The target is the bacterial CRISPR-associated protein Cas2.

Target sequence: MANNLMISYDLNSPGQDYDAVISRIQSLGNWAKVHKSLWYVNSNYSAAQAADLVWGKMDRNDQLIVIDTTNNNANWYNLSDEVSGFIRQYWQR

Starting nanobody, numbered sequentially along the chain: EVQLLESGGGEVQPGGSLRLSCAASGFTFSSYHMSWYRQAPGKQREWVSVIFTSGVTDYAESVKGRFTISRDNAKNTLYLQMSSLRAEDTAVYYCVRAYRAGTPRKPENADYWGQGTLVTVKP

Modelled complex:
Amino acid sequence: MANNLMISYDLNSPGQDYDAVISRIQSLGNWAKVHKSLWYVNSNYSAAQAADLVWGKMDRNDQLIVIDTTNNNANWYNLSDEVSGFIRQYWQR
Amino acid sequence: EVQLLESGGGEVQPGGSLRLSCAASGFTFSSYHMSWYRQAPGKQREWVSVIFTSGVTDYAESVKGRFTISRDNAKNTLYLQMSSLRAEDTAVYYCVRAYRAGTPRKPENADYWGQGTLVTVKP
């Protein structure tokens, strides 16, 4: 039912609405701030849904990954082709 | 070739409702985030709503609670159900396909625009 999500981001734009990004992450469920840009969220959203909702508040030069440890999947935005390819190649089911 | 064809615009009284449709062709519709934008006379185009490939949605604050975006991937059709319409909702409404990697709330992240359908809310 609920998923264990790990959400990590880089926000790369001065003057960006960081509060909107953080508020969106917090709205996804029961949360803990693990590090400055790393959050745990117990959420009813999938990694894909959570990634879309958070990305909707971010800028195109930012990076985002959402990892769902409950269902063993991840969704991300704006990672390099090298990193994206590596994750896809080695991700174990 | 990518085509986005809006329909369903028209005149409506304040408080009324309209449903906009956008027929999409020339691409794998289900693989793209889709948005509605609008442009009131003399104003810049503004983002209204997005529906993501995952099915989640988001809305501009000015329309939240009154507009509902949806999609039917089997029919390659995007919808916007508008209710509680106000004079300030008068605008040309555009169906918009976003870059897969772009954030959908900015017009520079849109790669295809429809021709638009006019919505007029009479005083």

All structures and binding effects described here are computed, not measured.

The first candidate carries Gly102Leu, in the binder's CDR3 loop, and is expected to be a weaker binder than its parent, the starting design. Gly102 only grazes the target's Trp55, and with leucine the binder has no reliable placement on Cas2. This version of the loop may have trouble accommodating a side chain where glycine has none. The starting design remains the parent.

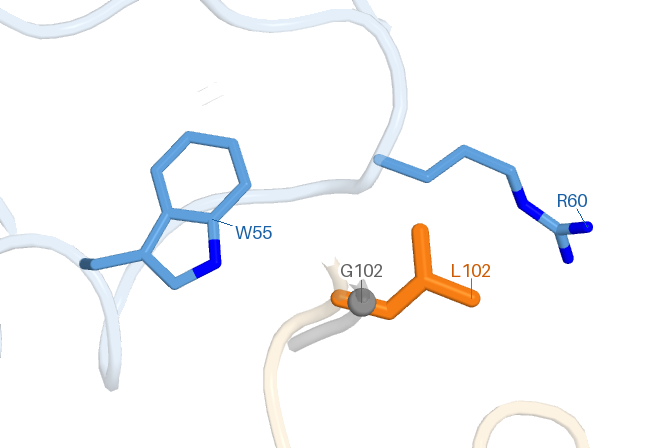
Gly102Leu near the target's Trp55 and Arg60, with the old residue in gray, the new one in orange and target residues in blue. Dashes in these pictures mark polar contacts in a single prediction; the text follows the consensus of the predictions, so the two can differ.

Ser54Gly + Glu108Thr ranks far lower than the parent. In CDR2, Ser54 rests against the target's Ala48 and Gln49 and hydrogen-bonds to its Asp52 through both backbone and side chain, while Glu108 in CDR3 just reaches the target's Arg60. The candidate's own contacts are uncertain. Losing the serine hydroxyl is a plausible cause, but the two changes cannot be separated.

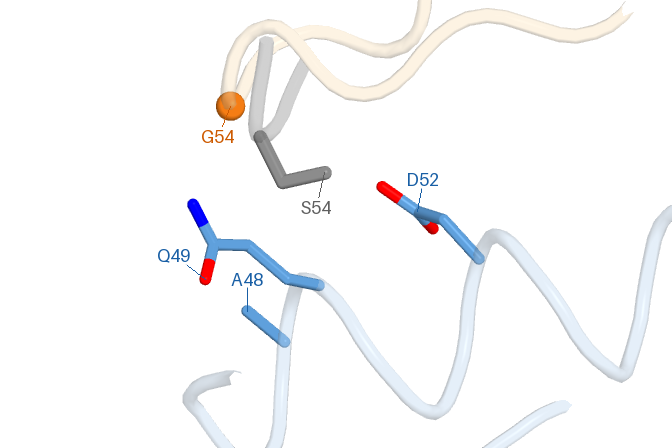
Ser54Gly, laid onto the parent's pose, beside the target's Ala48, Gln49 and Asp52.

For Arg100Tyr + Gly102Arg, both in CDR3, the predicted effect is negative. The original residues lie at the fringe of the interface, Arg100 brushing the target's Tyr77 and Gly102 its Trp55. The changes move a positive charge along the loop and add an aromatic ring, and no dependable binding geometry emerges.

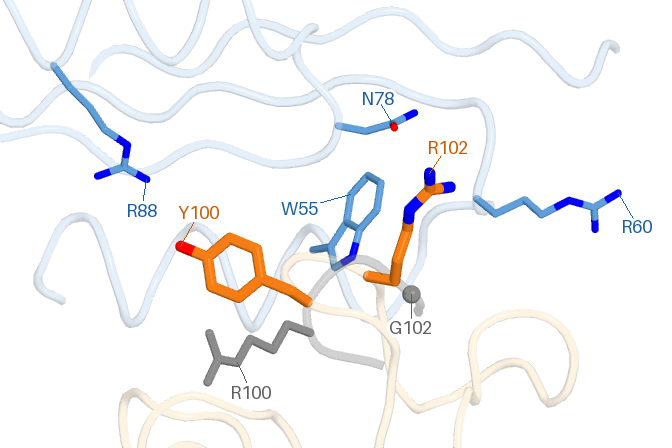
Arg100Tyr + Gly102Arg with the target's Trp55, Arg60, Asn78 and Arg88.

Gly102Arg alone is expected to hurt a great deal. Glycine's light touch on the target's Trp55 gives way to a complex too uncertain to interpret. A long, positive side chain may be unwelcome near the target's Arg60. Since the previous candidate loses less, Arg100Tyr seems to soften the penalty, though the contacts do not show how.

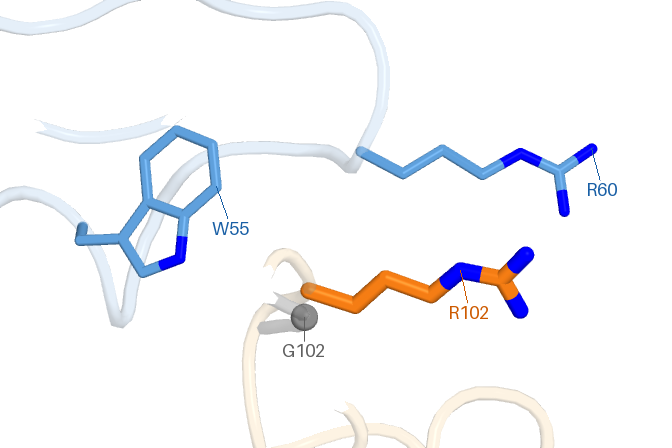
Gly102Arg beside the target's Trp55 and Arg60.

With Thr103Ile, the nanobody is expected to be a weaker binder. Thr103 seats CDR3 against the target's Trp55, Met58 and Asp59. Isoleucine keeps threonine's branched shape but is larger and lacks the hydroxyl, and the binder no longer settles convincingly on the target. Extra hydrophobic bulk is apparently not enough to suit this patch.

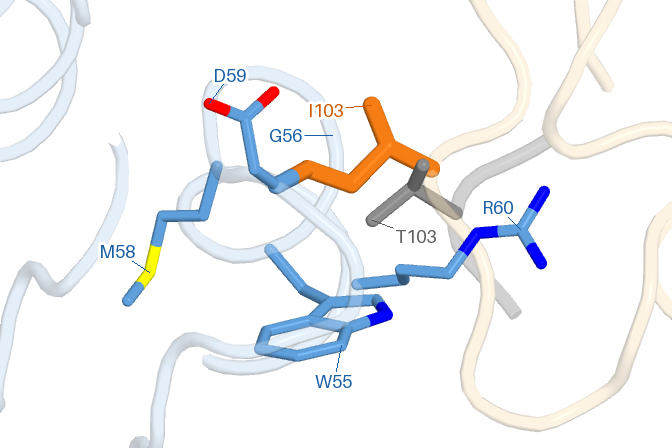
Thr103Ile with target residues including Trp55, Met58 and Asp59.

Thr53Asn + Thr103Ser has a strongly negative predicted effect. Thr53, in CDR2, makes only glancing contact with the target's Asp52, whereas Thr103 lies against its Trp55, Met58 and Asp59. Serine keeps the hydroxyl but drops a methyl group, which could loosen that packing. The new arrangement is uncertain, however, and the asparagine may share the blame.

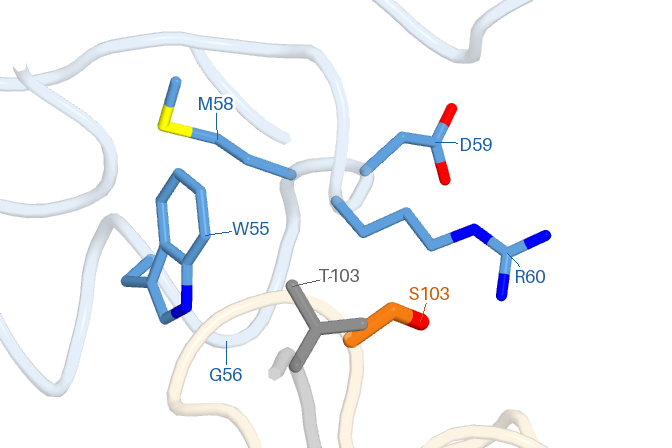
Thr103Ser, overlaid on the parent's pose, near the target's Trp55, Met58 and Asp59.

The candidate with Ser54Leu + Lys106Tyr ranks much lower. Leucine cannot reproduce the hydrogen bond from serine's side chain to the target's Asp52, and tyrosine lacks the charge that lets Lys106, in CDR3, form a salt bridge with the target's Asp59. No trustworthy pose results, perhaps because two loops give up polar contacts at once.

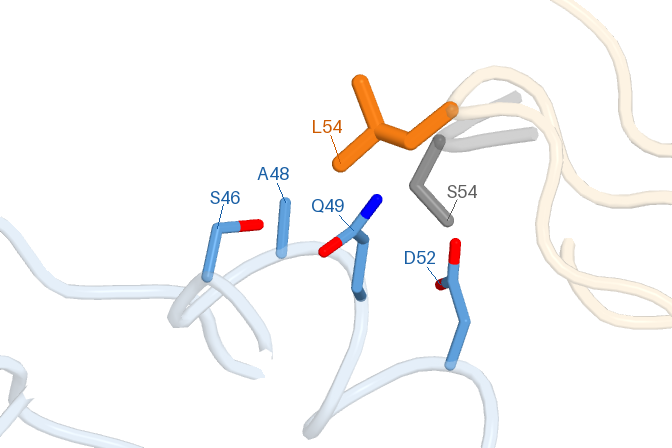
Ser54Leu, placed on the parent's pose, with the target's Ser46, Ala48, Gln49 and Asp52.

Ser54Leu + Lys106Arg is also expected to be a much weaker binder. Arginine keeps the positive charge and could in principle still pair with the target's Asp59, yet the binder's position is again unresolved. Suspicion falls on the shared leucine, a bulky nonpolar group where serine bonds to the target's Asp52, although it is not tested alone.

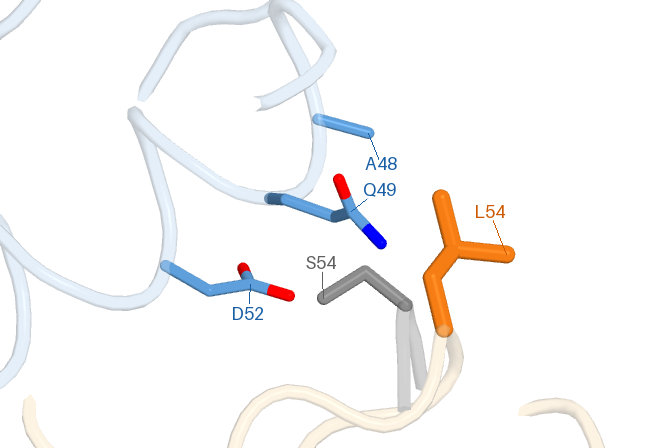
Ser54Leu, superimposed on the parent's pose, next to the target's Ala48, Gln49 and Asp52.

Ser54Arg + Asp58Glu, both in CDR2, is expected to hurt severely. In the parent, Ser54 sits close against a target helix and Asp58 forms salt bridges with the target's Arg24 and Lys57. Arginine might seem a natural partner for the target's Asp52, and glutamate preserves the negative charge, but no credible complex is predicted. Both replacements are longer, so fit may matter as much as charge.

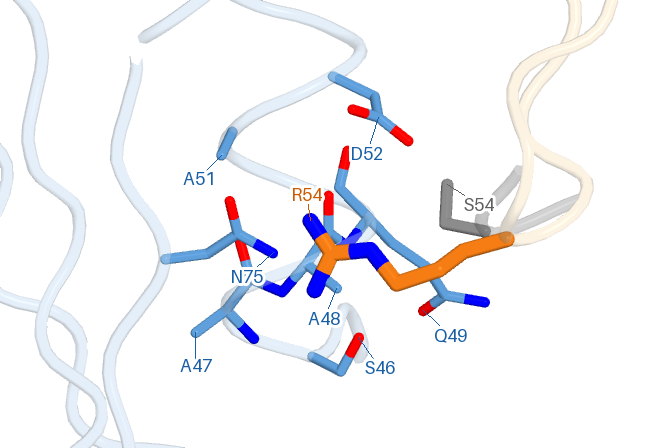
Ser54Arg, laid onto the parent's pose, among target residues including Ala48, Gln49 and Asp52.

Thr103Pro is expected to help, and this candidate becomes the parent. Proline keeps threonine's contacts with the target's Trp55, Met58 and Asp59 and also meets its Arg60. The ring offers a compact nonpolar surface and restricts the backbone. Given that isoleucine ranks lower here, the gain probably comes from shape or loop conformation more than from hydrophobicity.

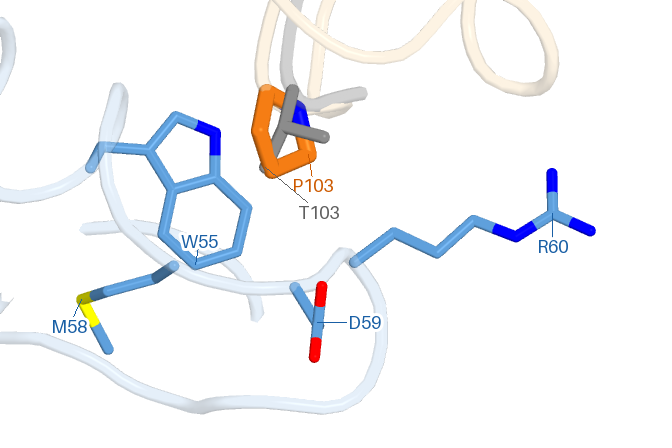
Thr103Pro with the target's Trp55, Met58, Asp59 and Arg60.

Asp58Glu + Tyr99Phe ranks far lower than the new parent. Glutamate retains aspartate's salt bridge to the target's Arg24, and Phe99 in CDR3 leans on the target's Arg60, which tyrosine only skims. Elsewhere, though, the binder's Val56 loses contact with the target's Tyr45. The longer acid may displace CDR2, but neither change is isolated, and the contacts only partly explain so large a drop.

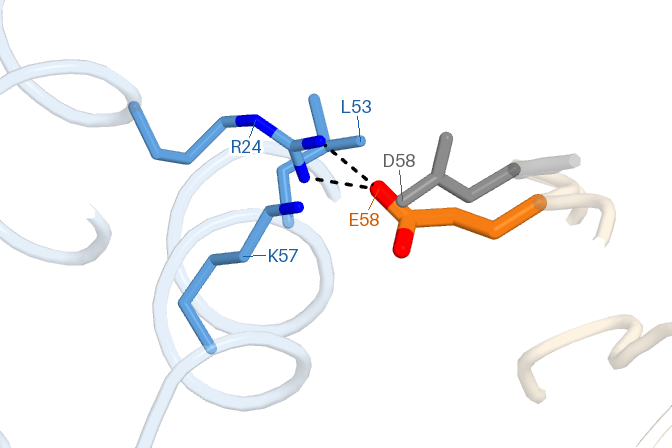
Asp58Glu near the target's Arg24, Leu53 and Lys57.

The predicted effect of Pro103Val is negative. Valine still meets the target's Met58 and Asp59 but gives up proline's contacts with Trp55 and Arg60. Both residues are nonpolar and similar in size, which supports the idea that the ring itself, or the backbone shape it imposes, is what suits this site.

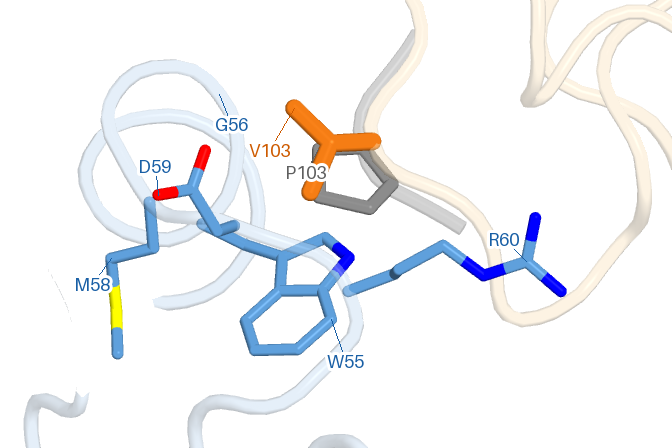
Pro103Val alongside the target's Trp55, Gly56, Met58, Asp59 and Arg60.

His33Tyr + Pro103Thr is expected to give a far weaker binder. His33, in CDR1, hydrogen-bonds to the target's Tyr77, and the larger tyrosine may be unable to match that geometry. Threonine meanwhile undoes the favorable proline change. This candidate amounts to the starting design with Tyr33 and cannot be placed with confidence, which suggests that the histidine matters too.

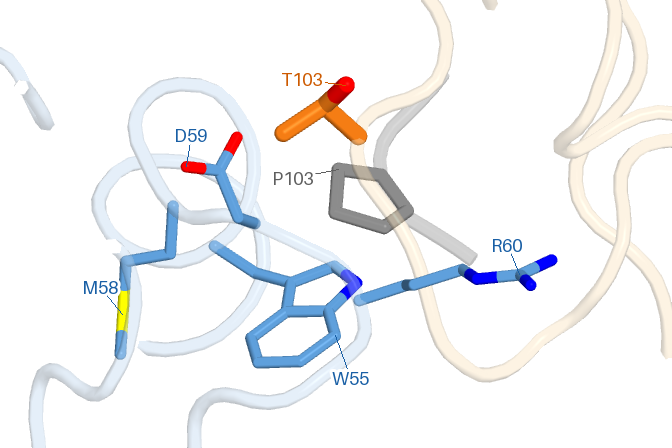
Pro103Thr beside the target's Trp55, Met58, Asp59 and Arg60.

Gly102Leu, now made in the Pro103 parent, ranks about the same and is not carried forward. Where glycine brushes the target's Trp55, leucine lies against its Arg60, with no net predicted benefit. The same change is unfavorable next to Thr103, so proline may arrange the loop in a way that makes room for it.

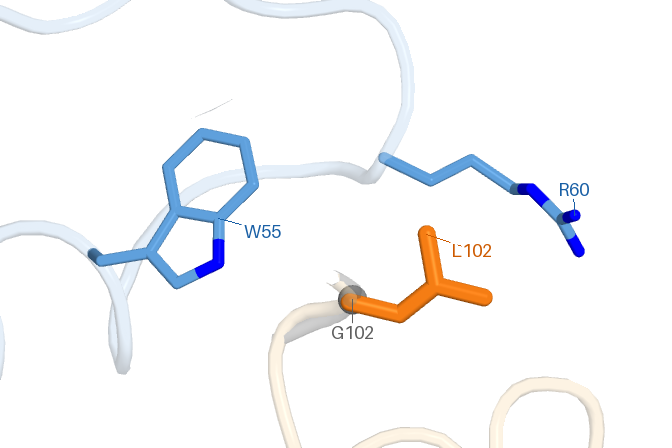
Gly102Leu with the target's Trp55 and Arg60.

Pro103Thr + Lys106Thr is expected to hurt. Thr103 reaches the target's Met58 and Asp59 but misses Trp55 and Arg60. At binder position 106, the short, neutral threonine loses the salt bridge to the target's Asp59 and finds no lasting contact in its place. Either loss could contribute, so the cost of removing lysine alone remains unclear.

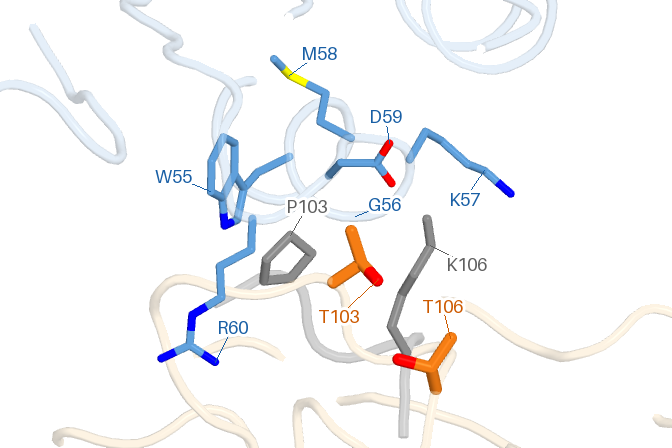
Pro103Thr + Lys106Thr along the target stretch from Trp55 to Arg60.

Ala101Gly + Gly102Leu is expected to be a stronger binder, and both changes join Pro103 in the parent. Ala101 has only slight contact with the target's Trp55, whereas Gly101 forms a backbone hydrogen bond to it. Leu102 again rests on the target's Arg60. Because leucine alone is neutral in the same parent, Ala101Gly appears to make the difference, at least beside Leu102. Glycine's backbone freedom may let the loop fit more closely.

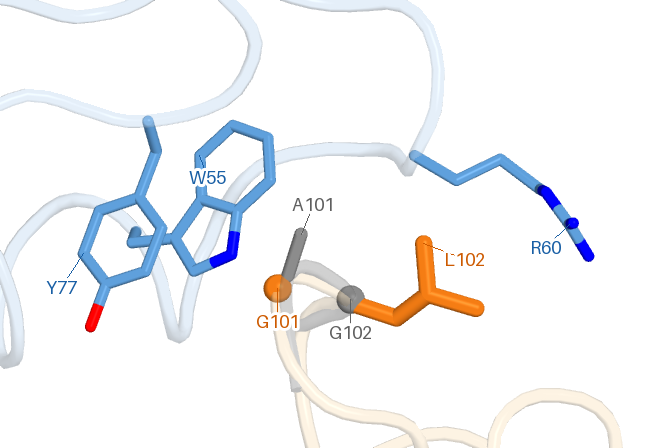
Ala101Gly + Gly102Leu near the target's Trp55, Arg60 and Tyr77.

Val56Ile, in CDR2, ranks far lower. Isoleucine keeps valine's contacts with the target's Tyr45, Gln49 and Leu53 and even adds Asp52. However, the binder's Phe52 comes away from the target's Gly56, and the binder's Asp58 loses its salt bridge to the target's Lys57. One extra carbon seems to overfill a snug site and shift the neighboring residues, so valine stays.

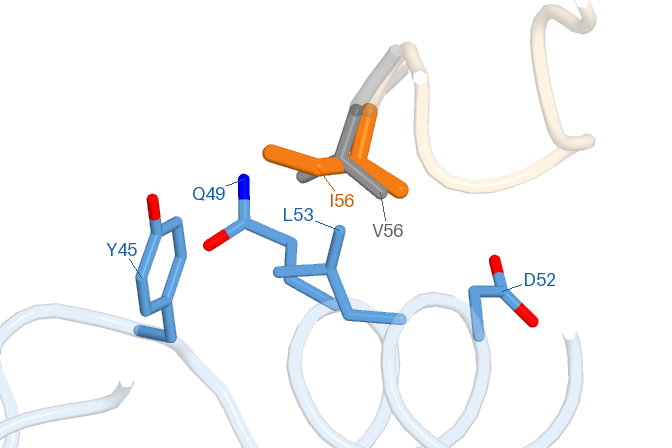
Val56Ile among the target's Tyr45, Gln49, Asp52 and Leu53.

For Tyr99Arg + Asn109Asp, both in CDR3, the predicted effect is positive, and both changes are kept. Asn109 hardly reaches the target's Arg60, but the similarly sized, negative aspartate forms a salt bridge with it. Binder position 99 has no consistent target contact before or after. The new charge pair is the likeliest explanation, although an indirect role for Arg99 cannot be excluded. The hydrogen bond from Gly101 to the target's Trp55 disappears, so a high rank evidently does not require it.

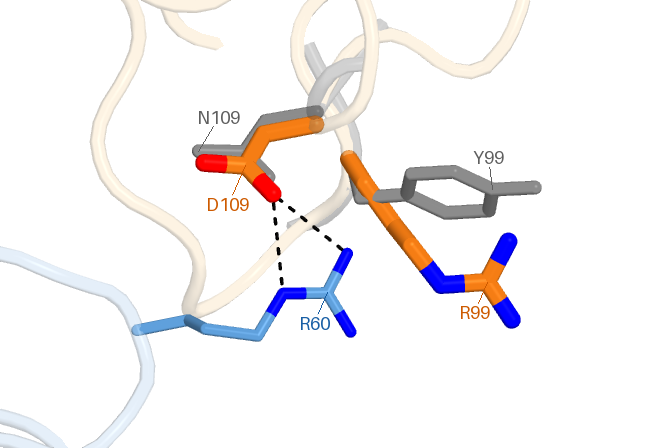
Tyr99Arg + Asn109Asp with the target's Arg60.

This candidate is the best overall. It carries Tyr99Arg + Ala101Gly + Gly102Leu + Thr103Pro + Asn109Asp, all in CDR3, ranks far higher than the starting design, and has a confidently predicted interface.

Final sequence: EVQLLESGGGEVQPGGSLRLSCAASGFTFSSYHMSWYRQAPGKQREWVSVIFTSGVTDYAESVKGRFTISRDNAKNTLYLQMSSLRAEDTAVYYCVRARRGLPPRKPEDADYWGQGTLVTVKP

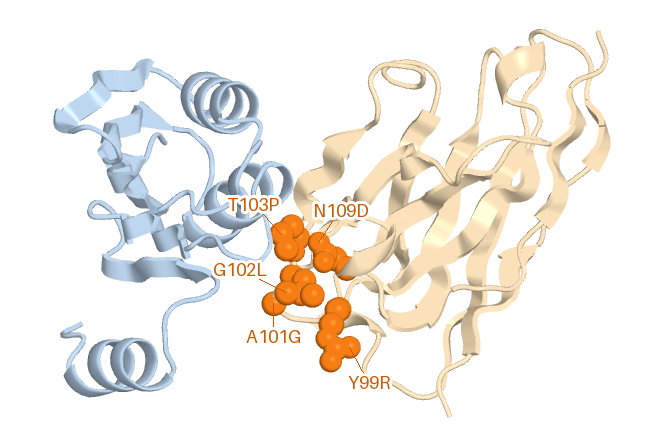
The whole final complex, with the target in pale blue, the binder in pale orange and the side chains that differ from the start as orange spheres.

Against Cas2, the predictions favor a binder whose CDR2 fits closely to the target's helical surface. Ser54 supplies a small hydrogen-bonding partner for the target's Asp52, and Phe52 lays an aromatic ring against the target's Asp52 and Gly56. Val56 provides a modest nonpolar group beside the target's Tyr45, Gln49 and Leu53, while Asp58 offers a short acid to its Arg24 and Lys57. In CDR1, His33 adds a hydrogen bond to the target's Tyr77. The evidence is most direct for valine, since the binder's positions 33, 54 and 58 change only in combinations and its Phe52 is never varied.

In CDR3, the predictions favor proline at 103, against the target's Trp55, Met58, Asp59 and Arg60, preceded by a flexible Gly101 and a nonpolar Leu102. They also favor complementary charges, with Lys106 facing the target's Asp59 and Asp109, introduced together with Arg99, facing its Arg60. The binder's Arg105 remains near the like-charged Lys57 of the target, a possible repulsion that no candidate tests.

The predictions argue against enlarging the binder's residues at 54, 56 and 58, removing the hydroxyl at 54 or the charge at 106, and replacing Pro103. At 102, both arginine and leucine are disfavored beside Thr103, and leucine is tolerated once proline is in place. On this surface, even a conservative change that adds a contact can lower predicted binding when the contacts around it are lost.